# Designing a minibinder for RsfS, one mutant at a time

The target is the bacterial ribosomal silencing factor RsfS.

Target sequence: MTIEPEAVAEALAAAALSLNATDVVILDMRELVDYTDLFVLCTARNRRHVQAMADEIRQIGKRELDLPCAGIEGLPAARWVLVDFESVVVHIFDAPLRAFYNLDGLWADAPRLEIPQVEGSAEDKDERFPEPFGA

Starting binder sequence: EERRERRREKRRSMFKVIMELQSKFADDIDDDDDDDDDDDDDDDGLEELEFEILGVTYTLTFNKKTHTGQEVLKMLREAVR

Modelled complex:
């Protein structure tokens, strides 16, 4: 039985939220690109957080979804990391690069999927930096 | 199956292009060298990125000093469309 891309993306977005990512978005890319189905975008606090998220998301995919990732790109720089789950690509940015590349705007035409609600993510009221990119 | 492999190959190629694109900006990030090094008077920020997707070679020219990352990604999207 094949897991639907939406279910994969929702699980990975929930994972990102549980790891304290911000600006988590699921984009439906199926009518816009031909190499994957969905993007999950998320923002980490700093490069160490990006690296930790990439590793944990990879492990969660394998452990909870039985989906080993096909590859990870962007390490060790850890400023924009791509975690490849074939039908879903997870994009993990630090805040400056999230704003600089602005995939949200580039892909404004992509439908957004609803972000899952994760218990305990209310800690978003912890001090977050107000600006994703200060350039 | 052959479609899955083509999708994988294209995805890997796109990721490589994205990483190379970042390196063009990364070589100058926070290297806030003043322009007074006299090495910059003809360096107008033009960059060229050459890459291959599914056997086809592409060349993308952009200006790292005037184009935003979003603009360059848009150029990439249009080039490989």
């Amino acid at each position: 039985m094949t897991i639907e891309p939406e279910a994969v993306a929702e699980a990975l977005a929930a994972a990102a939220l549980s790891l304290n990512a911000t600006d988590v978005v699921i984009l439906d890319m199926r009518e816009l690109v031909d190499y994957t189905d969905l993007f999950v975008l998320c923002t980490a606090r700093n490069r160490r957080h990006v690296q930790a998220m990439a590793d944990e998301i990879r492990q969660i995919g394998k452990r909870e979804l039985d989906l080993p990732c096909a590859g990870i790109e962007g390490l060790p720089a850890a400023r924009w990391v791509l975690v490849d789950f074939e039908s879903v690509v997870v994009h993990i940015f630090d805040a400056p690069l999230r704003a600089f590349y602005n995939l949200d705007g580039l892909w404004a035409d992509a439908p957004r999927l609803e972000i899952p609600q994760v218990e305990g993510s209310a800690e978003d009221k912890d001090e977050r930096f107000p600006e994703p990119f200060g350039a | 199956e052959e479609r899955r492999e083509r999708r994988r190959e294209k995805r890997r190629s796109m990721f490589k292009v994205i990483m190379e694109l970042q390196s063009k900006f990364a070589d100058d990030i926070d290297d806030d060298d003043d322009d007074d090094d006299d090495d910059d008077d003809d360096d107008d920020g033009l960059e060229e990125l050459e890459f291959e997707i599914l056997g086809v070679t592409y060349t993308l020219t952009f200006n790292k000093k005037t184009h935003t990352g979003q603009e360059v990604l848009k150029m990439l999207r249009e080039a490989v469309r």

All structures and outcomes here are computed, not measured: each effect comes from comparing predicted interfaces.

## 1. R11K+Q22E

The starting design is the first parent, the best design so far. What happens when R11K+Q22E alters its first helix?

Result: Predicted binding is about the same, so the parent stays. Binder R11 forms a salt bridge with target D84 and a hydrogen bond to the backbone of target Y35. Lysine loses that hydrogen bond but, still positive, pairs with target D84 and E86. Binder E22 gives up the glutamine's contact with target W80 and forms a salt bridge with target R79.

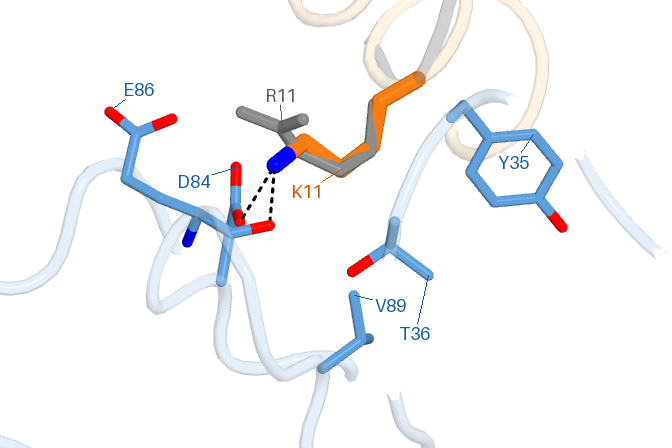
R11K, with the old side chain in gray, the new one in orange, and target Y35, D84 and E86 among the blue residues. Throughout, dashed lines are the polar contacts of just the one model drawn; a bond that most other predictions lack is treated as absent in the text.

## 2. R8M+F15R

How does the mutant R8M+F15R fare, with an arginine in effect moved along helix 1?

Result: It scores about level with the parent and is not kept. Binder position 8 has no lasting contact either way. Binder F15 lies against target E73, L82, D84 and V89, whereas R15 leaves the hydrophobic pair and forms salt bridges with the acids. This mixed patch may allow one kind of contact to replace the other.

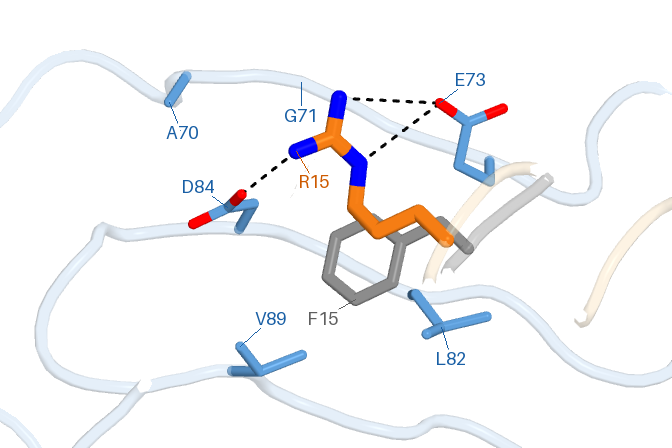
F15R beside target G71, E73, L82, D84 and V89.

## 3. R11Y+A26D

What follows when R11Y+A26D puts an aromatic ring and an acid on helix 1?

Result: The mutant is expected to be a far weaker binder. Binder Y11 rests against target Y35, L82 and H91 but cannot keep the salt bridge to target D84. The binder shifts, breaking the bridges from its R7 to target D37 and from its K10 to target D34. New bridges, including binder D26 to target R79, apparently do not compensate.

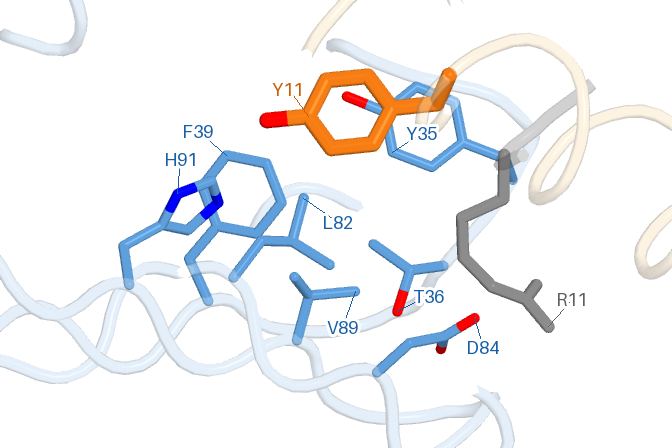
R11Y among target Y35, L82, D84 and H91.

## 4. Q22F+I29H

Further along helix 1, what does Q22F+I29H do?

Result: It is predicted to impair binding severely. Binder F22 contacts target W80 and Y101, as the glutamine does, and position 29 stays out of the interface. The losses appear on helix 2, where binder Q70 drops its hydrogen bonds to target F100 and N102, and binder L73 leaves target W80. The bulky ring may disturb how that helix sits.

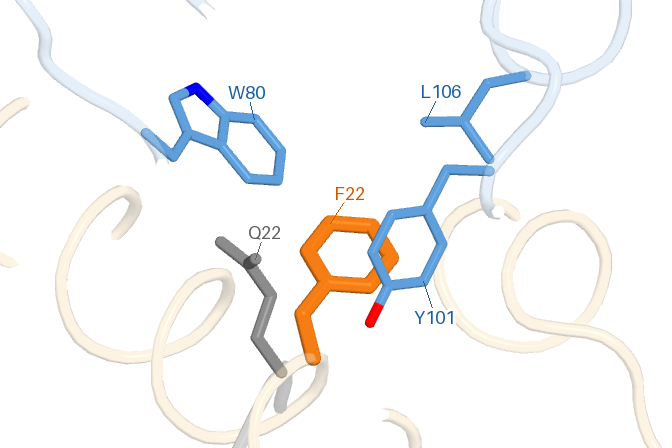
Q22F near target W80, Y101 and L106, with the old binder laid onto the new pose.

## 5. A26D+I29W

Neither A26 nor I29 of the binder holds a steady contact, so what comes of A26D+I29W?

Result: Predicted binding is weaker. Binder D26 forms a salt bridge with target R79, which binder W29 only grazes. Meanwhile binder Q22 moves from target W80 to L97, and binder Q70 loses its backbone hydrogen bond to target F100. Either substitution could be responsible, but a new salt bridge clearly does not guarantee a gain.

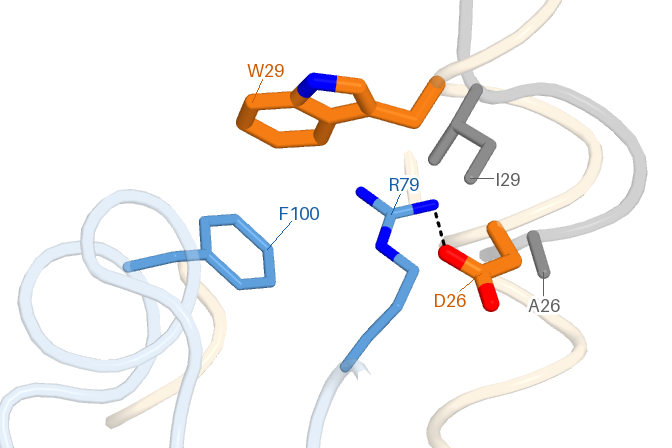
A26D+I29W with target R79 and F100.

## 6. R7Y+R11L

What if R7Y+R11L replaces two helix 1 arginines with uncharged side chains?

Result: The mutant scores far below the parent. It cannot be placed reliably on the target, so its contacts are unknown. In the parent, binder R7 pairs with target D37 and binder R11 with target D84, and removing both charges from this acidic surface is a plausible cause.

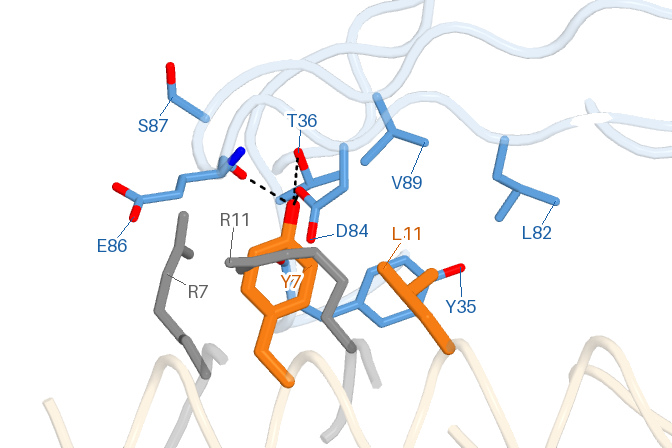
R7Y+R11L near target Y35, T36, D84 and E86.

## 7. R7Y+F25L

With binder R11 left in place, how does R7Y+F25L compare?

Result: Predicted binding is much weaker. Binder R7 lies along target Y35 and T36 and pairs with D37, while the tyrosine merely brushes target D34 and Y35. Binder L25 keeps the contact with target F100 and adds Y101. The contacts point toward position 7, although the smaller side chain at 25 may also cost something.

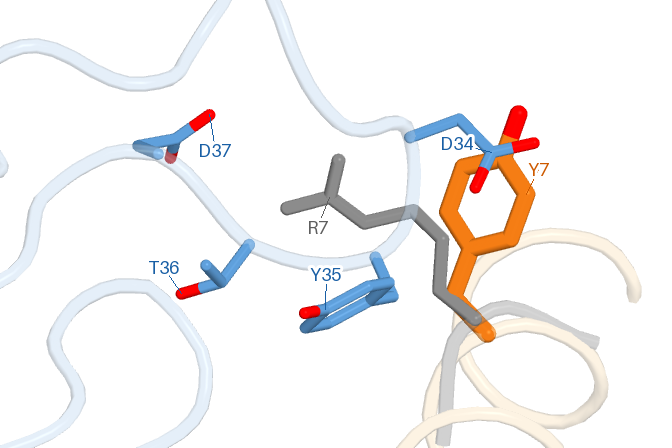
R7Y beside target D34, Y35, T36 and D37.

## 8. R11Q+T68M

What is the effect of R11Q+T68M, a neutral polar residue on helix 1 and a methionine in a loop?

Result: A far weaker binder is expected, and no dependable pose emerges. Binder T68 only skims target F100 in the parent, so the heavily engaged position 11 is the likelier cause. Glutamine can donate hydrogen bonds but offers no charge to target D84.

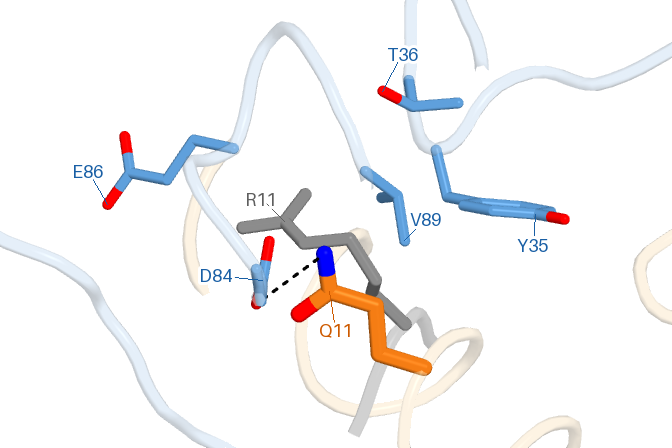
R11Q with target Y35, D84 and E86.

## 9. R11K+L21F

How does lysine at binder position 11 behave with a different partner, in R11K+L21F?

Result: This pair is predicted to impair binding greatly. Binder K11 makes the same contacts as in mutant 1. Binder L21 hardly reaches target Y101, but F21 presses against both W80 and Y101, and binder Q22 loses its contact with the latter. Crowding by the new ring is a reasonable inference, though Q22E might have masked a cost of lysine earlier.

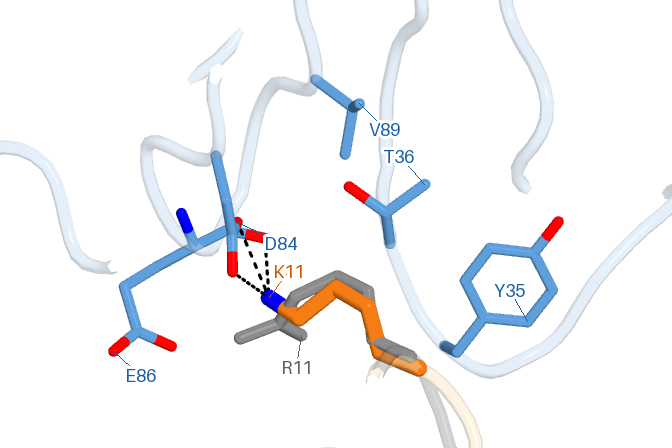
R11K among target Y35, T36, D84, E86 and V89.

## 10. R11M+Q70M

What does a methionine on each helix, R11M+Q70M, bring?

Result: The mutant scores well below the parent, a large drop. Binder M11 touches target Y35 and L82 without the bridge to D84, and binder R7 and K10 lose their original salt bridges, as in mutant 3. Binder M70 sits against target N102, G105 and L106, but the hydrogen bonds to target F100 and N102 are gone. Nonpolar contact seems a poor exchange for these polar interactions.

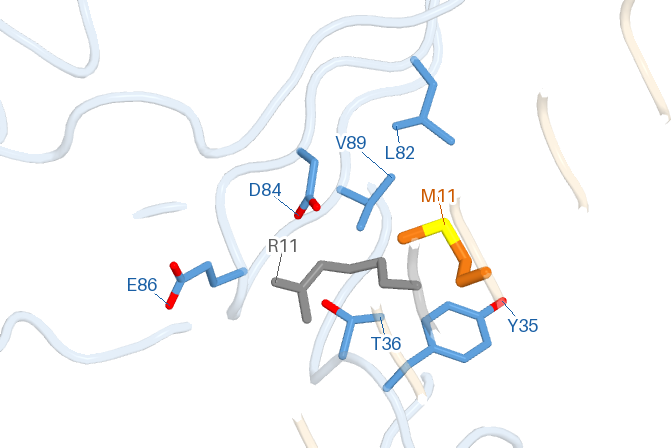
R11M near target Y35, L82, D84 and E86.

## 11. I18L+Q22S

Binder I18 and Q22 both face target W80. What happens with I18L+Q22S?

Result: Predicted binding is far weaker. Binder L18 keeps target W80 but loses L82, and the short S22 scarcely reaches target L97 and Y101. On helix 2, binder Q70 loses its backbone bond to target F100, and binder R77 leaves target W107. The pair may leave this aromatic region underfilled, but their separate effects cannot be read here.

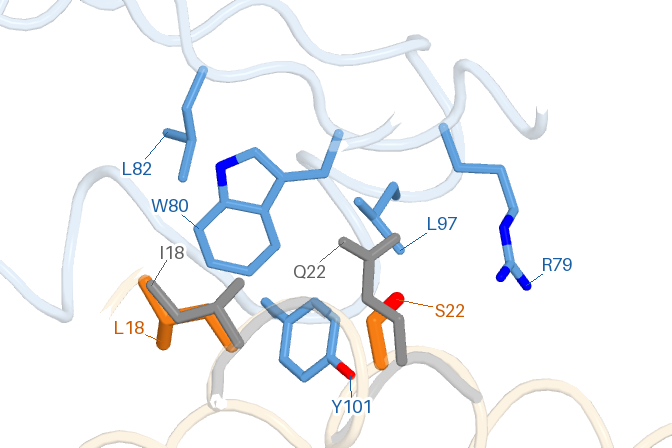
I18L+Q22S with target W80, L82, L97 and Y101.

## 12. R11Y+Q70S

Where does R11Y+Q70S, with a small polar residue on helix 2, leave the design?

Result: It is expected to be a much weaker binder, and its position on the target is uncertain. Tyrosine again removes the charge facing target D84, and serine may be too short to reach target N102 as binder Q70 does. Both ideas rest on the parent's contacts alone.

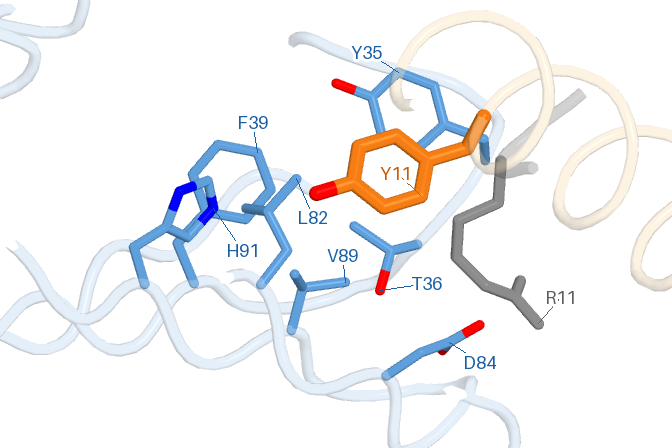
R11Y near target Y35, L82, D84 and H91, with the mutant laid onto the parent's pose.

## 13. F15L+I18L

What about leucines on neighboring turns of helix 1, F15L+I18L?

Result: The pair is predicted to improve binding, and this mutant becomes the parent. Binder L15 keeps target L82, D84 and V89 but no longer touches E73, while binder L18 contacts both target W80 and L82. Binder M19 now reaches target W80, and binder Q22 leaves that ring and gains a hydrogen bond to target Y101. The leucines may let their neighbors settle better, though neither can be credited alone. Since I18L is accepted here, Q22S looks the likelier problem in mutant 11.

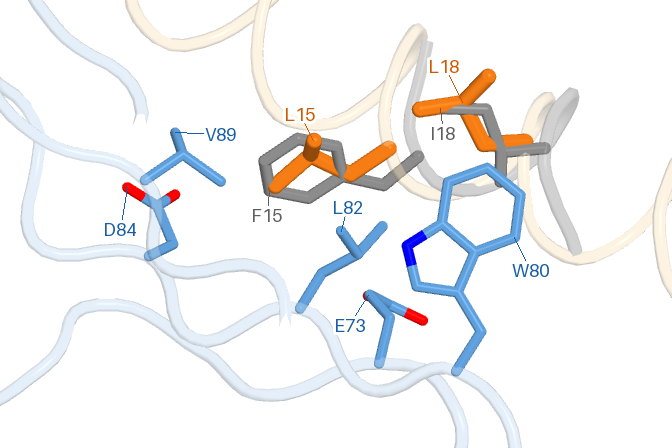
F15L+I18L against target E73, W80, L82, D84 and V89.

## 14. R11E+L73D

How does the new parent respond to an acid on each helix, R11E+L73D?

Result: Predicted binding is far weaker, with no trustworthy pose to inspect. Judging from the parent, binder E11 would face the like charges of target D84 and E86. Binder D73 would put a charge where leucine nestles against target W80, Y101 and L106. Either could be costly.

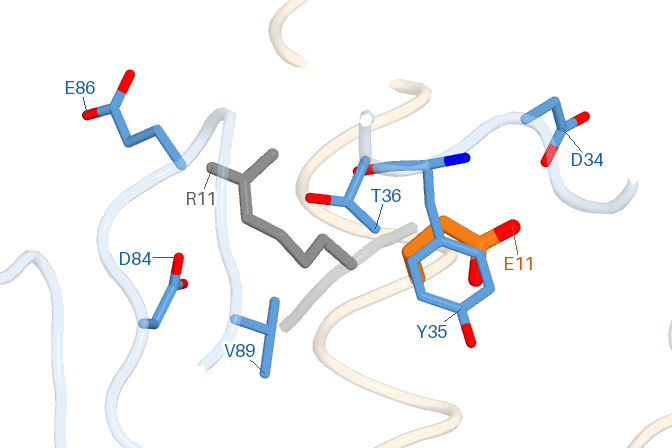
R11E near target Y35, D84 and E86, with the mutant laid onto the parent's pose.

## 15. V17E+M19V

In the middle of helix 1, what does V17E+M19V change?

Result: The mutant scores far below the parent, and its binding geometry is unresolved. Binder M19 spans target E73, G74, W80 and L82, a reach that the short, branched valine probably lacks. Binder V17 has no steady target contact, so any harm from glutamate there may be indirect, perhaps through the binder's own fold.

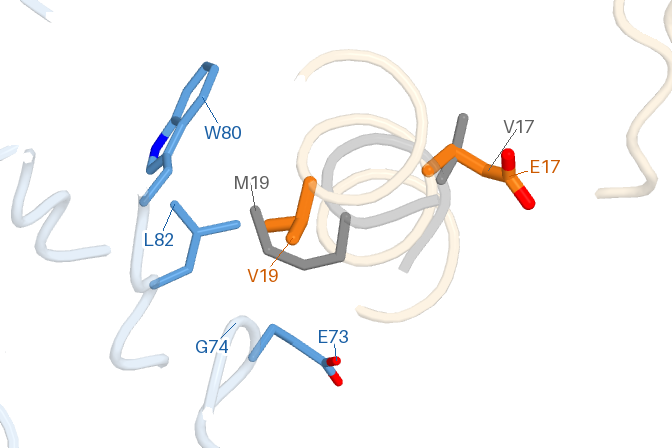
V17E+M19V with target E73, G74, W80 and L82.

## 16. E1S+A26E

What happens when E1S+A26E removes a glutamate from the binder's N-terminus and adds one to helix 1?

Result: This mutant is expected to be a stronger binder, and both substitutions pass into the parent. Binder position 1 makes no lasting contact before or after. Binder E26 gains a salt bridge to target R79, the probable source of the gain. Aspartate makes that bridge too in mutants 3 and 5, but with different partner substitutions and with losses elsewhere, so the comparison does not prove glutamate superior.

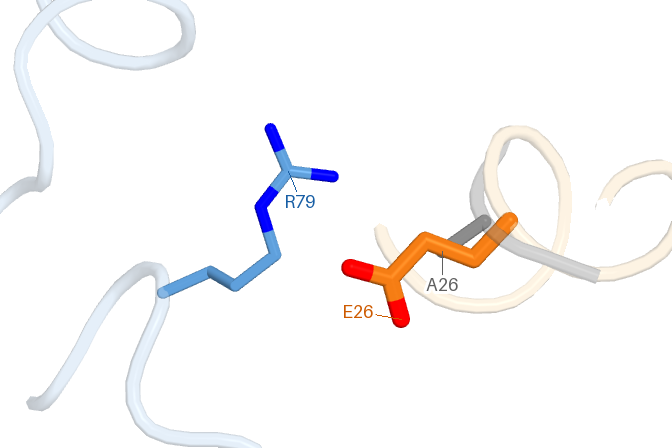
A26E beside target R79.

## 17. F25L+L73R

How does F25L+L73R fare against the target's stretch from F100 to L106?

Result: It is predicted to impair binding sharply, and the parent stays. Binder R73 bonds to the backbone of target L106 and pairs with target D109, but abandons target W80 and Y101. Binder L25 loses target F100, the pose moves, and binder R7 and K10 lose packing against the target loop from D34 to T36. Hydrophobic contact at position 73 may help hold the whole binder in place.

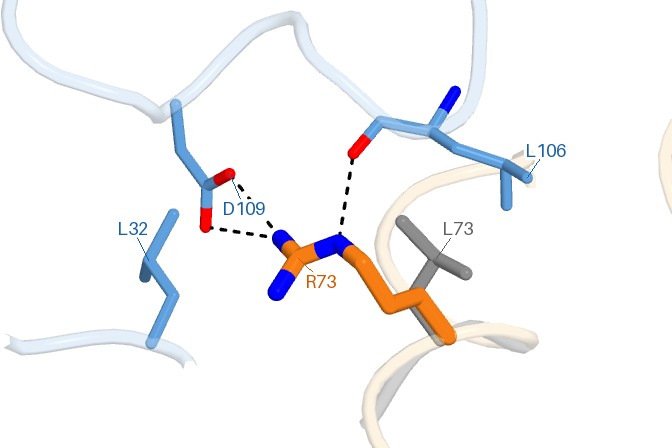
L73R near target L32, L106 and D109, with the old binder laid onto the new pose.

## What RsfS wants from a binder

The best design is mutant 16, which carries E1S+F15L+I18L+A26E. Its predicted binding is far stronger than that of the starting design, and its interface is modelled with confidence.

Final sequence: SERRERRREKRRSMLKVLMELQSKFEDDIDDDDDDDDDDDDDDDGLEELEFEILGVTYTLTFNKKTHTGQEVLKMLREAVR

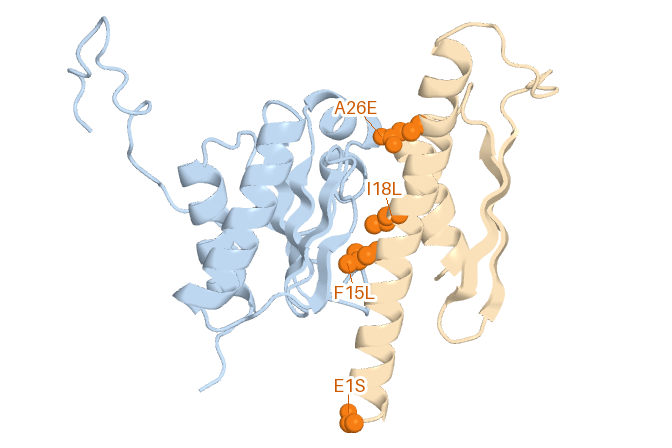
The final complex, with the target pale blue, the binder pale orange and the side chains that differ from the start as orange spheres.

The predictions favor positive charge early in helix 1, facing the target's acids. Binder R7 pairs with target D37, K10 with target D34, R11 with target D84, R12 with target E73 and D84, and K16 with target E73. Every mutant without a positive charge at position 11 scores far below its parent, although each carries a second substitution. Further along the helix the preference reverses, and binder E26 meets target R79.

Between these charged regions, the predictions favor medium-sized nonpolar side chains: binder M14 on target Y35, and binder L15, L18 and M19 across target W80, L82 and V89. A long polar residue suits binder position 22 beside target Y101, and binder F25 covers target F100. On helix 2, binder Q70 supplies hydrogen bonds to target F100 and N102, binder L73 fits against target W80, Y101 and L106, and binder K74 and R77 rest on target L106.

With the caution that substitutions come in pairs, the predictions argue against neutralizing binder positions 7 or 11, adding aromatic bulk at 21 or 22, shortening 19 or 22, replacing Q70, or charging 73. They favor new contacts that leave the existing ones on both helices largely intact.